# Designing a minibinder against Hypoxic response protein 1

A phenylalanine sits on the last helix of Hypoxic response protein 1, among isoleucines and close to several charged side chains. That surface is the target of an 81-residue helical minibinder. Every structure and outcome here comes from computation, and none from measurement.

Target sequence: MQSVKISEVMTKKVLTVDPATSLGETARKMYENRIGCLVVVEENRCVGIITERDFVRLFYQRIDPDSRVGEYMTKPAVTVSEDASVNEARNIMETHSIRHLPVVDRRGSLVGVVSIRDIFERVITLI

Starting binder: MKLTKEERFEIFKKAGKGDPKAMIELYDELEDFLLEFANDPEKLKKILKILKQIDKVLDNPTEKKIKKLEKLVKEFAKDLD

Each round makes one or two swaps in the template, meaning the best binder so far.

## Round 1: P41W

Binder P41, in helix 3, rests against target I127. What happens with tryptophan in its place?

Prediction: The modelled interface deteriorates. No reliable pose emerges, so the cause is uncertain. The large ring may not fit, or proline may help shape the start of the helix.

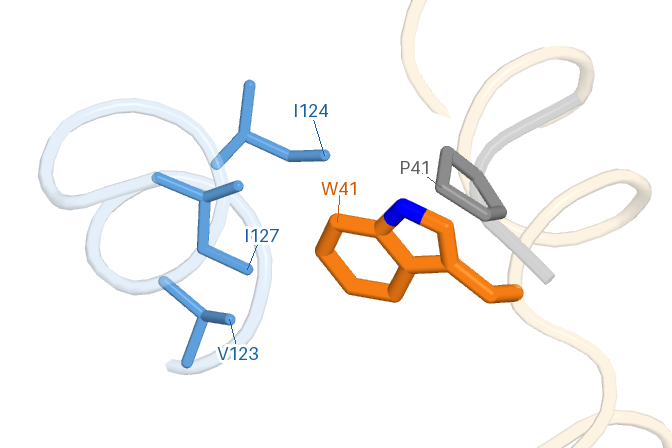
P41W near target V123, I124 and I127, with the old side chain gray, the new one orange and target residues blue. Only one of the repeated predictions is pictured each time, with dashes for its possible hydrogen bonds; some don't hold up in repeat predictions, and the text doesn't count them.

## Round 2: L35D/K68I

Binder L35, in helix 2, lies against target R90, E94 and I116, while binder K68, in helix 4, has no steady partner. How do aspartate and isoleucine fare?

Prediction: The modelled interface deteriorates, and the binder cannot be placed with confidence. Aspartate probably sacrifices nonpolar packing and puts negative charge near target E94, though the other swap may contribute.

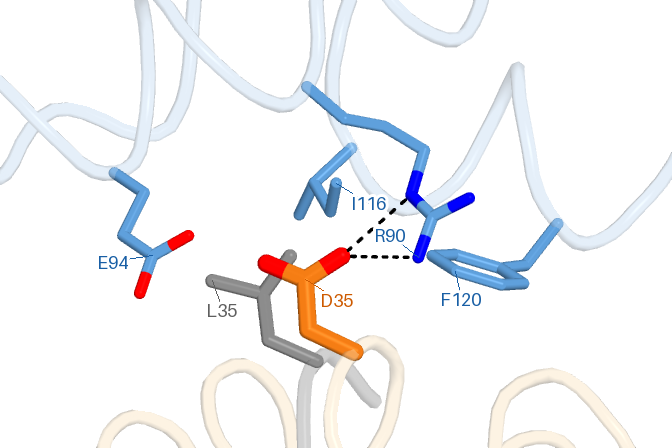
L35D with target R90, E94, I116 and F120.

## Round 3: K21E/L34Y

In binder helix 2, K21 touches target Y60, and L34 meets target I116 and F120. What comes of a charge reversal plus an aromatic ring?

Prediction: Together they make the modelled interface deteriorate, leaving no trustworthy pose. Tyrosine may suit leucine's space poorly, but the two effects cannot be separated.

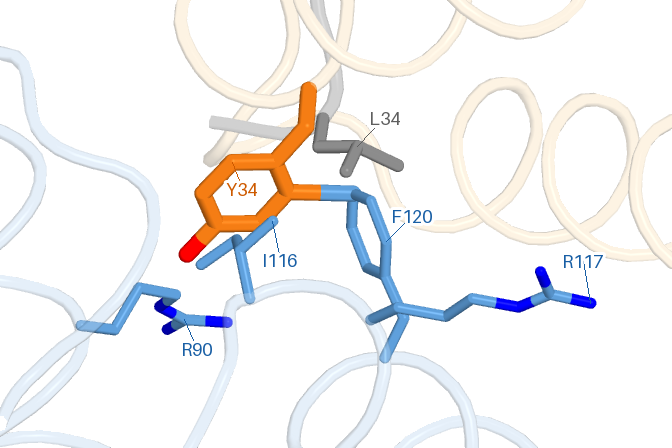
L34Y with target R90, I116, R117 and F120.

## Round 4: A38F/L51I

Binder A38 sits in a loop against target F120, and L51 in helix 3 leans on target R117. What do phenylalanine and isoleucine do here?

Prediction: The modelled interface deteriorates. Without a dependable pose, crowding at the loop and isoleucine's weaker preference for helices are only possible explanations.

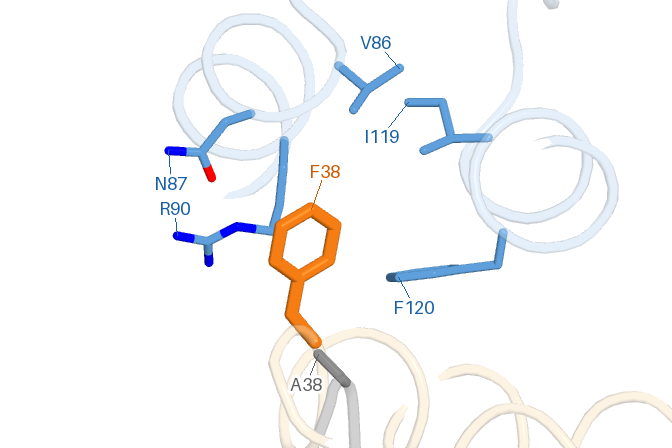
A38F with target V86, N87, R90, I119 and F120.

## Round 5: L35A

What if binder L35, which touches target R90, E94 and I116, is trimmed to alanine?

Prediction: The modelled interface deteriorates, and the binder's placement becomes uncertain. Alanine adds no charge and is comfortable in a helix, which suggests that the loss comes from removing leucine's nonpolar bulk.

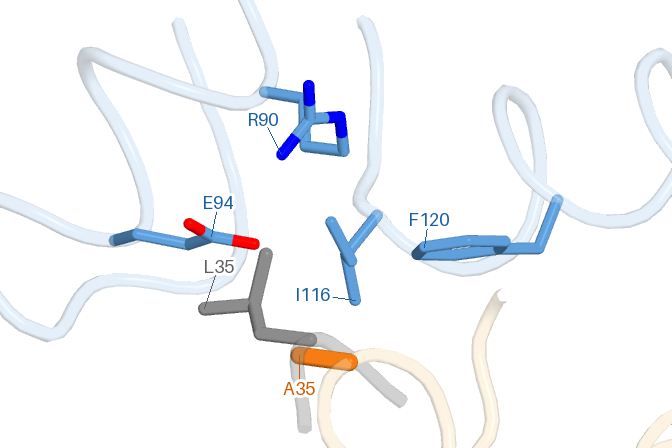
L35A with target R90, E94, I116 and F120.

## Round 6: K21I/Y27Q

Binder K21 touches target Y60. Binder Y27, also in helix 2, lies against target R53 and hydrogen-bonds to target R117. How do isoleucine and glutamine compare?

Prediction: The modelled interface improves, and both swaps enter the template. Neither new side chain holds a steady contact with the target, so the contacts do not explain the gain.

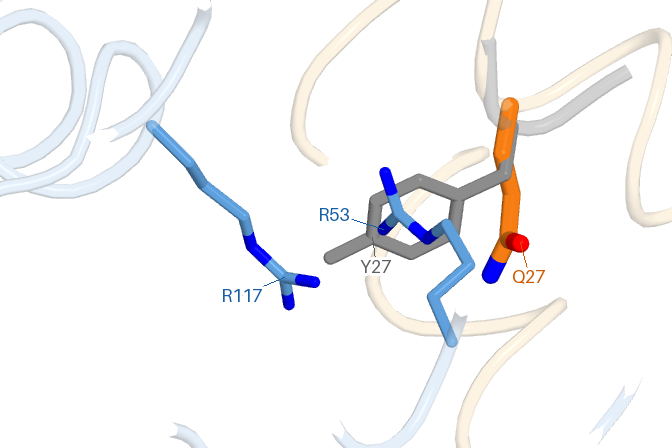
Y27Q with target R53 and R117.

## Round 7: I21N/L34F

Binder I21 has no regular partner, while L34 nestles against target I116 and F120. What follows from asparagine and phenylalanine?

Prediction: The modelled interface deteriorates sharply, with no credible pose. A rigid ring may fit position 34 poorly, and asparagine may weaken helix 2, but neither swap is tested alone.

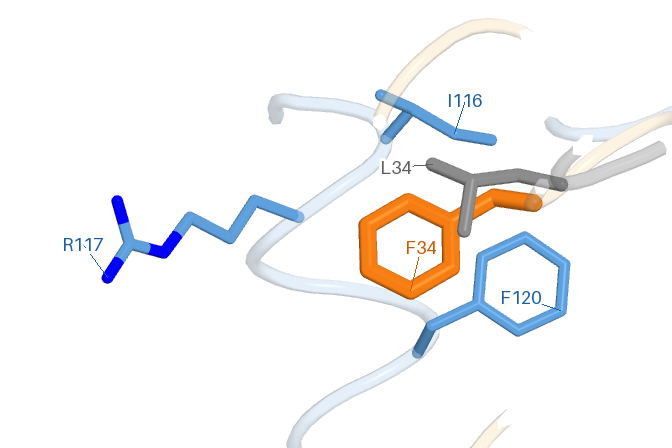
L34F with target I116, R117 and F120.

## Round 8: L58K

Binder L58, in helix 3, makes no lasting contact with the target. What does lysine change?

Prediction: The modelled interface improves greatly, and L58K joins the template. The lysine forms a salt bridge with target E52, and binder Q27 gains a hydrogen bond to the same glutamate. A long, positive side chain appears to reach an acidic partner that leucine cannot use.

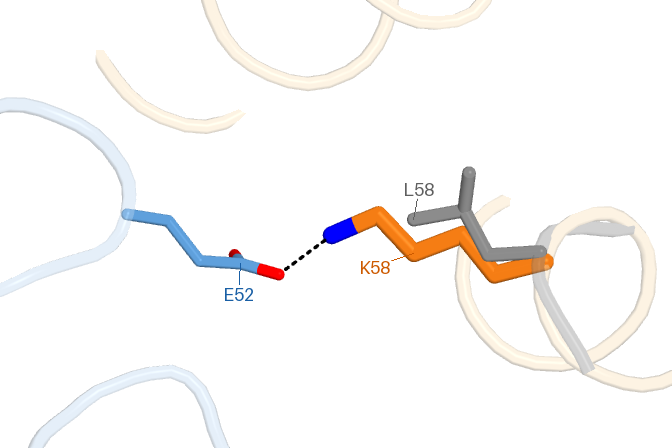
L58K with target E52, the old binder laid onto the new pose.

## Round 9: Q27Y/L34F

Binder Q27 now hydrogen-bonds to target E52, and L34 still meets target I116 and F120. What if both become aromatic?

Prediction: The modelled interface deteriorates. Tyrosine trades the bond to target E52 for one to target R117. Phenylalanine adds contact with that arginine, and binder L44 reaches target I124. The lost bond or the ring's shape may outweigh these additions.

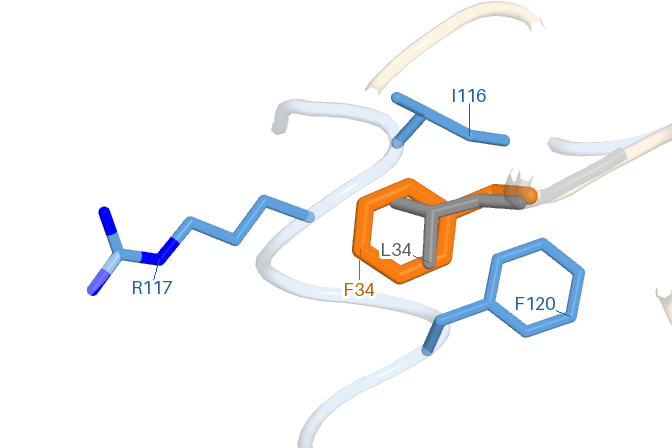
L34F beside target I116, R117 and F120.

## Round 10: L34I

Binder L34 lies against target I116 and F120. Does its isomer, isoleucine, behave differently?

Prediction: It does, and the modelled interface deteriorates. Isoleucine keeps both partners and adds target R117, while binder L44 picks up target I124, so the contacts offer no clear cause. Branching next to the backbone may suit this helical position less well.

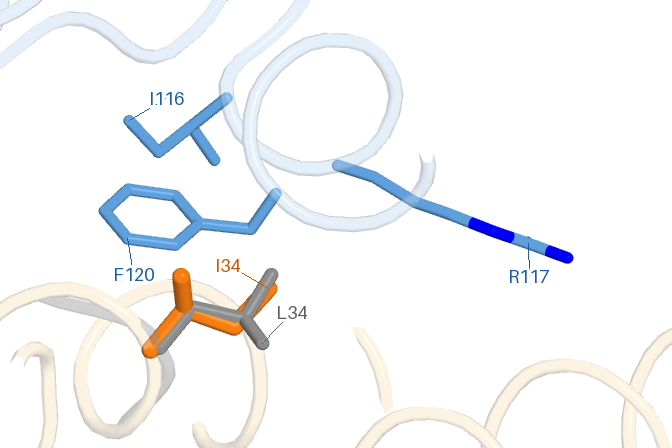
L34I with target I116, R117 and F120.

## Round 11: E25R/K58E

Binder E25, in helix 2, only grazes target V56 and Y60, while binder K58 pairs with target E52. What happens when both charges are reversed?

Prediction: The modelled interface deteriorates severely. Neither new residue finds a steady partner, and target E52 loses the salt bridge along with its contacts to binder I24 and Q27. Repulsion between the glutamates is a likely cause, consistent with round 8, although E25R may share the blame.

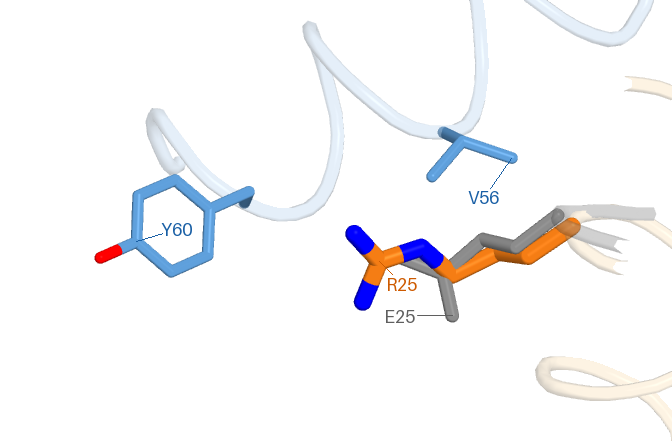
E25R with target V56 and Y60.

## Round 12: L44K/L51N

In binder helix 3, L44 presses on target F120 and L51 on target R117. How do polar replacements fare?

Prediction: The modelled interface deteriorates by a wide margin, and no convincing pose remains. Lysine may bring charge into a nonpolar patch, while the polar asparagine may pack poorly along the arginine. Either could account for the loss.

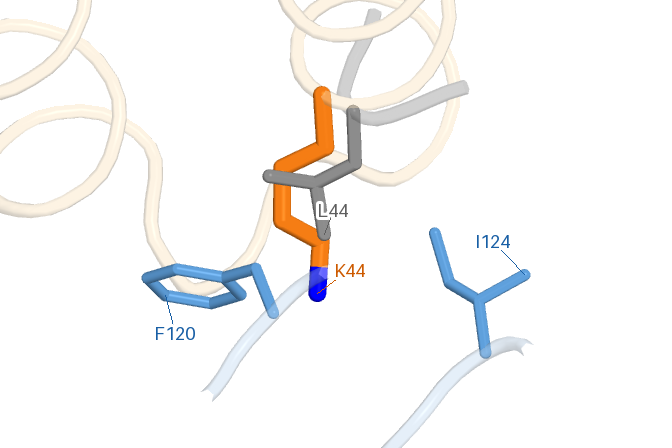
L44K with target F120 and I124.

## Round 13: K45R/L51M

Binder K45, in helix 3, touches target I124, and L51 touches target R117. What is the effect of arginine and methionine?

Prediction: The modelled interface improves, and the template takes both swaps. Arginine keeps target I124 and hydrogen-bonds to the backbone of target I127, while methionine stays against target R117. Elsewhere, binder I21 gains target F59 and binder L44 gains target I124, but binder Q27 and D28 lose their links to target E52 and R99, respectively. Arginine's reach and methionine's flexibility may both help, so the credit belongs to the pair.

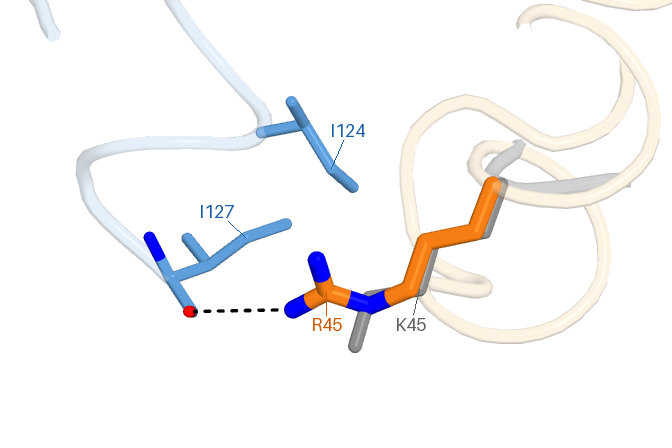
K45R with target I124 and I127.

## Round 14: L34I

In this template, binder L34 contacts target I116, R117 and F120. How does isoleucine do in these surroundings?

Prediction: Once more, the modelled interface deteriorates. Isoleucine keeps those partners, but binder L35 loses target R90 and binder R45 loses its bond to target I127. The altered shape may shift the binder enough to disturb other contacts.

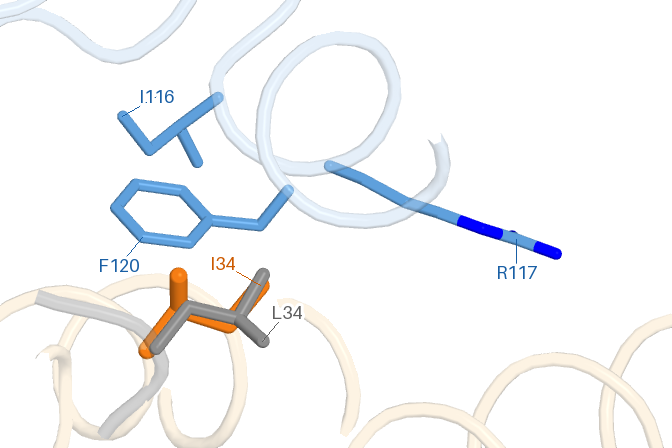
L34I beside target I116, R117 and F120.

## Round 15: M51R

Binder M51 lies along target R117. What if it becomes an arginine too?

Prediction: The modelled interface deteriorates. The new side chain still touches target R117, bringing like charges close, and their repulsion is the probable cost. Binder Q27 regains its bond to target E52, but binder L34 and L44 lose target R117 and I124, respectively.

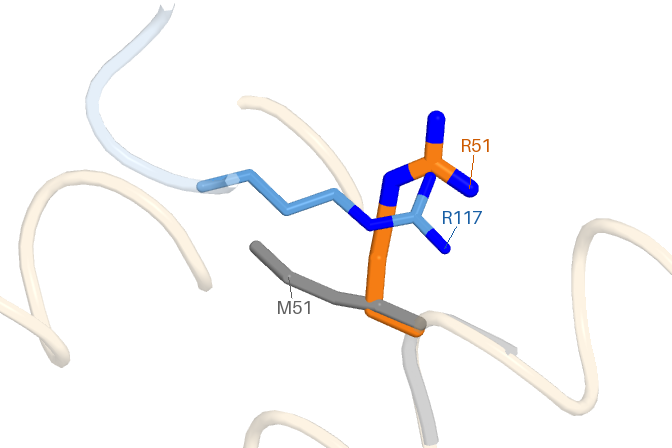
M51R with target R117.

## Round 16: I21V/K58R

Binder I21 sits against target V56 and F59, and K58 pairs with target E52. What do valine and arginine change?

Prediction: The modelled interface holds about steady, and the template stays as it is. Valine touches only target V56, and binder L35 loses target R90. Arginine preserves the salt bridge, suggesting that either positive residue can serve at position 58.

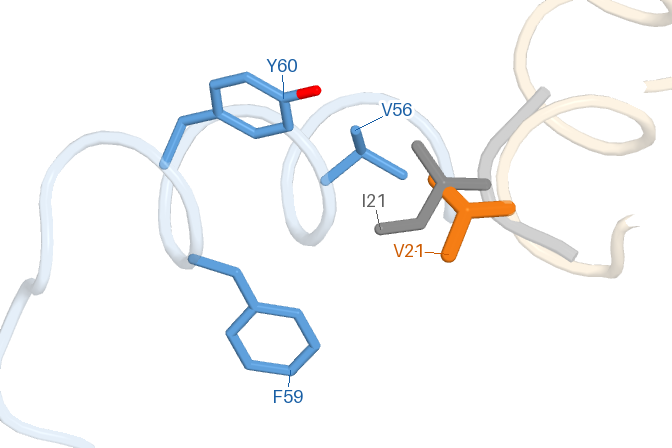
I21V with target V56, F59 and Y60.

## The final design: K21I/Y27Q/K45R/L51M/L58K

The best design carries the swaps from rounds 6, 8 and 13. Its modelled interface is greatly improved over the start and is predicted with confidence.

Final binder: MKLTKEERFEIFKKAGKGDPIAMIELQDELEDFLLEFANDPEKLRKILKIMKQIDKVKDNPTEKKIKKLEKLVKEFAKDLD

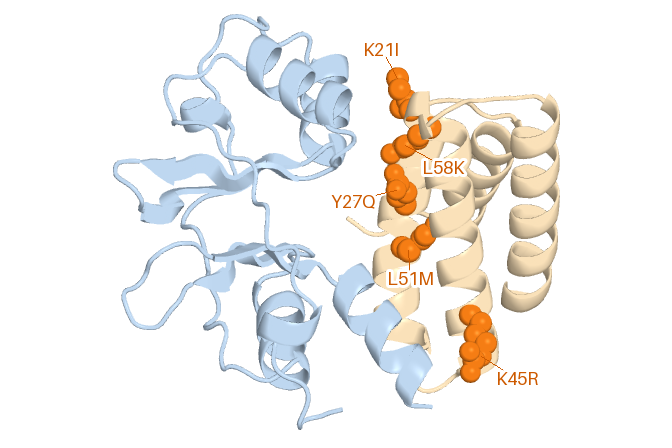
The whole final complex, with the target pale blue, the binder pale orange and side chains that differ from the start as orange spheres.

## What this target wants

The predictions favor a nonpolar core against target I116, F120 and I124, supplied by binder L34, L35, A38, L44 and L48. Leucine is the preferred residue among those tried at 34 and 35: even isoleucine costs something at the first, as does alanine at the second. Proline is favored over tryptophan at binder position 41.

Around that core, the models favor complementary charges. The clearest case is a positive side chain at binder position 58, facing target E52. Binder D28, D32, D55 and D59 pair with target R53, R99, R117 and R34, respectively, though no swap tests them. Binder R45 with an uncharged M51, and I21 with Q27, are each supported only as a pair.

The predictions argue against placing like charges opposite target R117 or E52. They also disfavor designs with aromatic rings at binder positions 34 or 38, or charges at 35 or 44, although those swaps always come with a second change.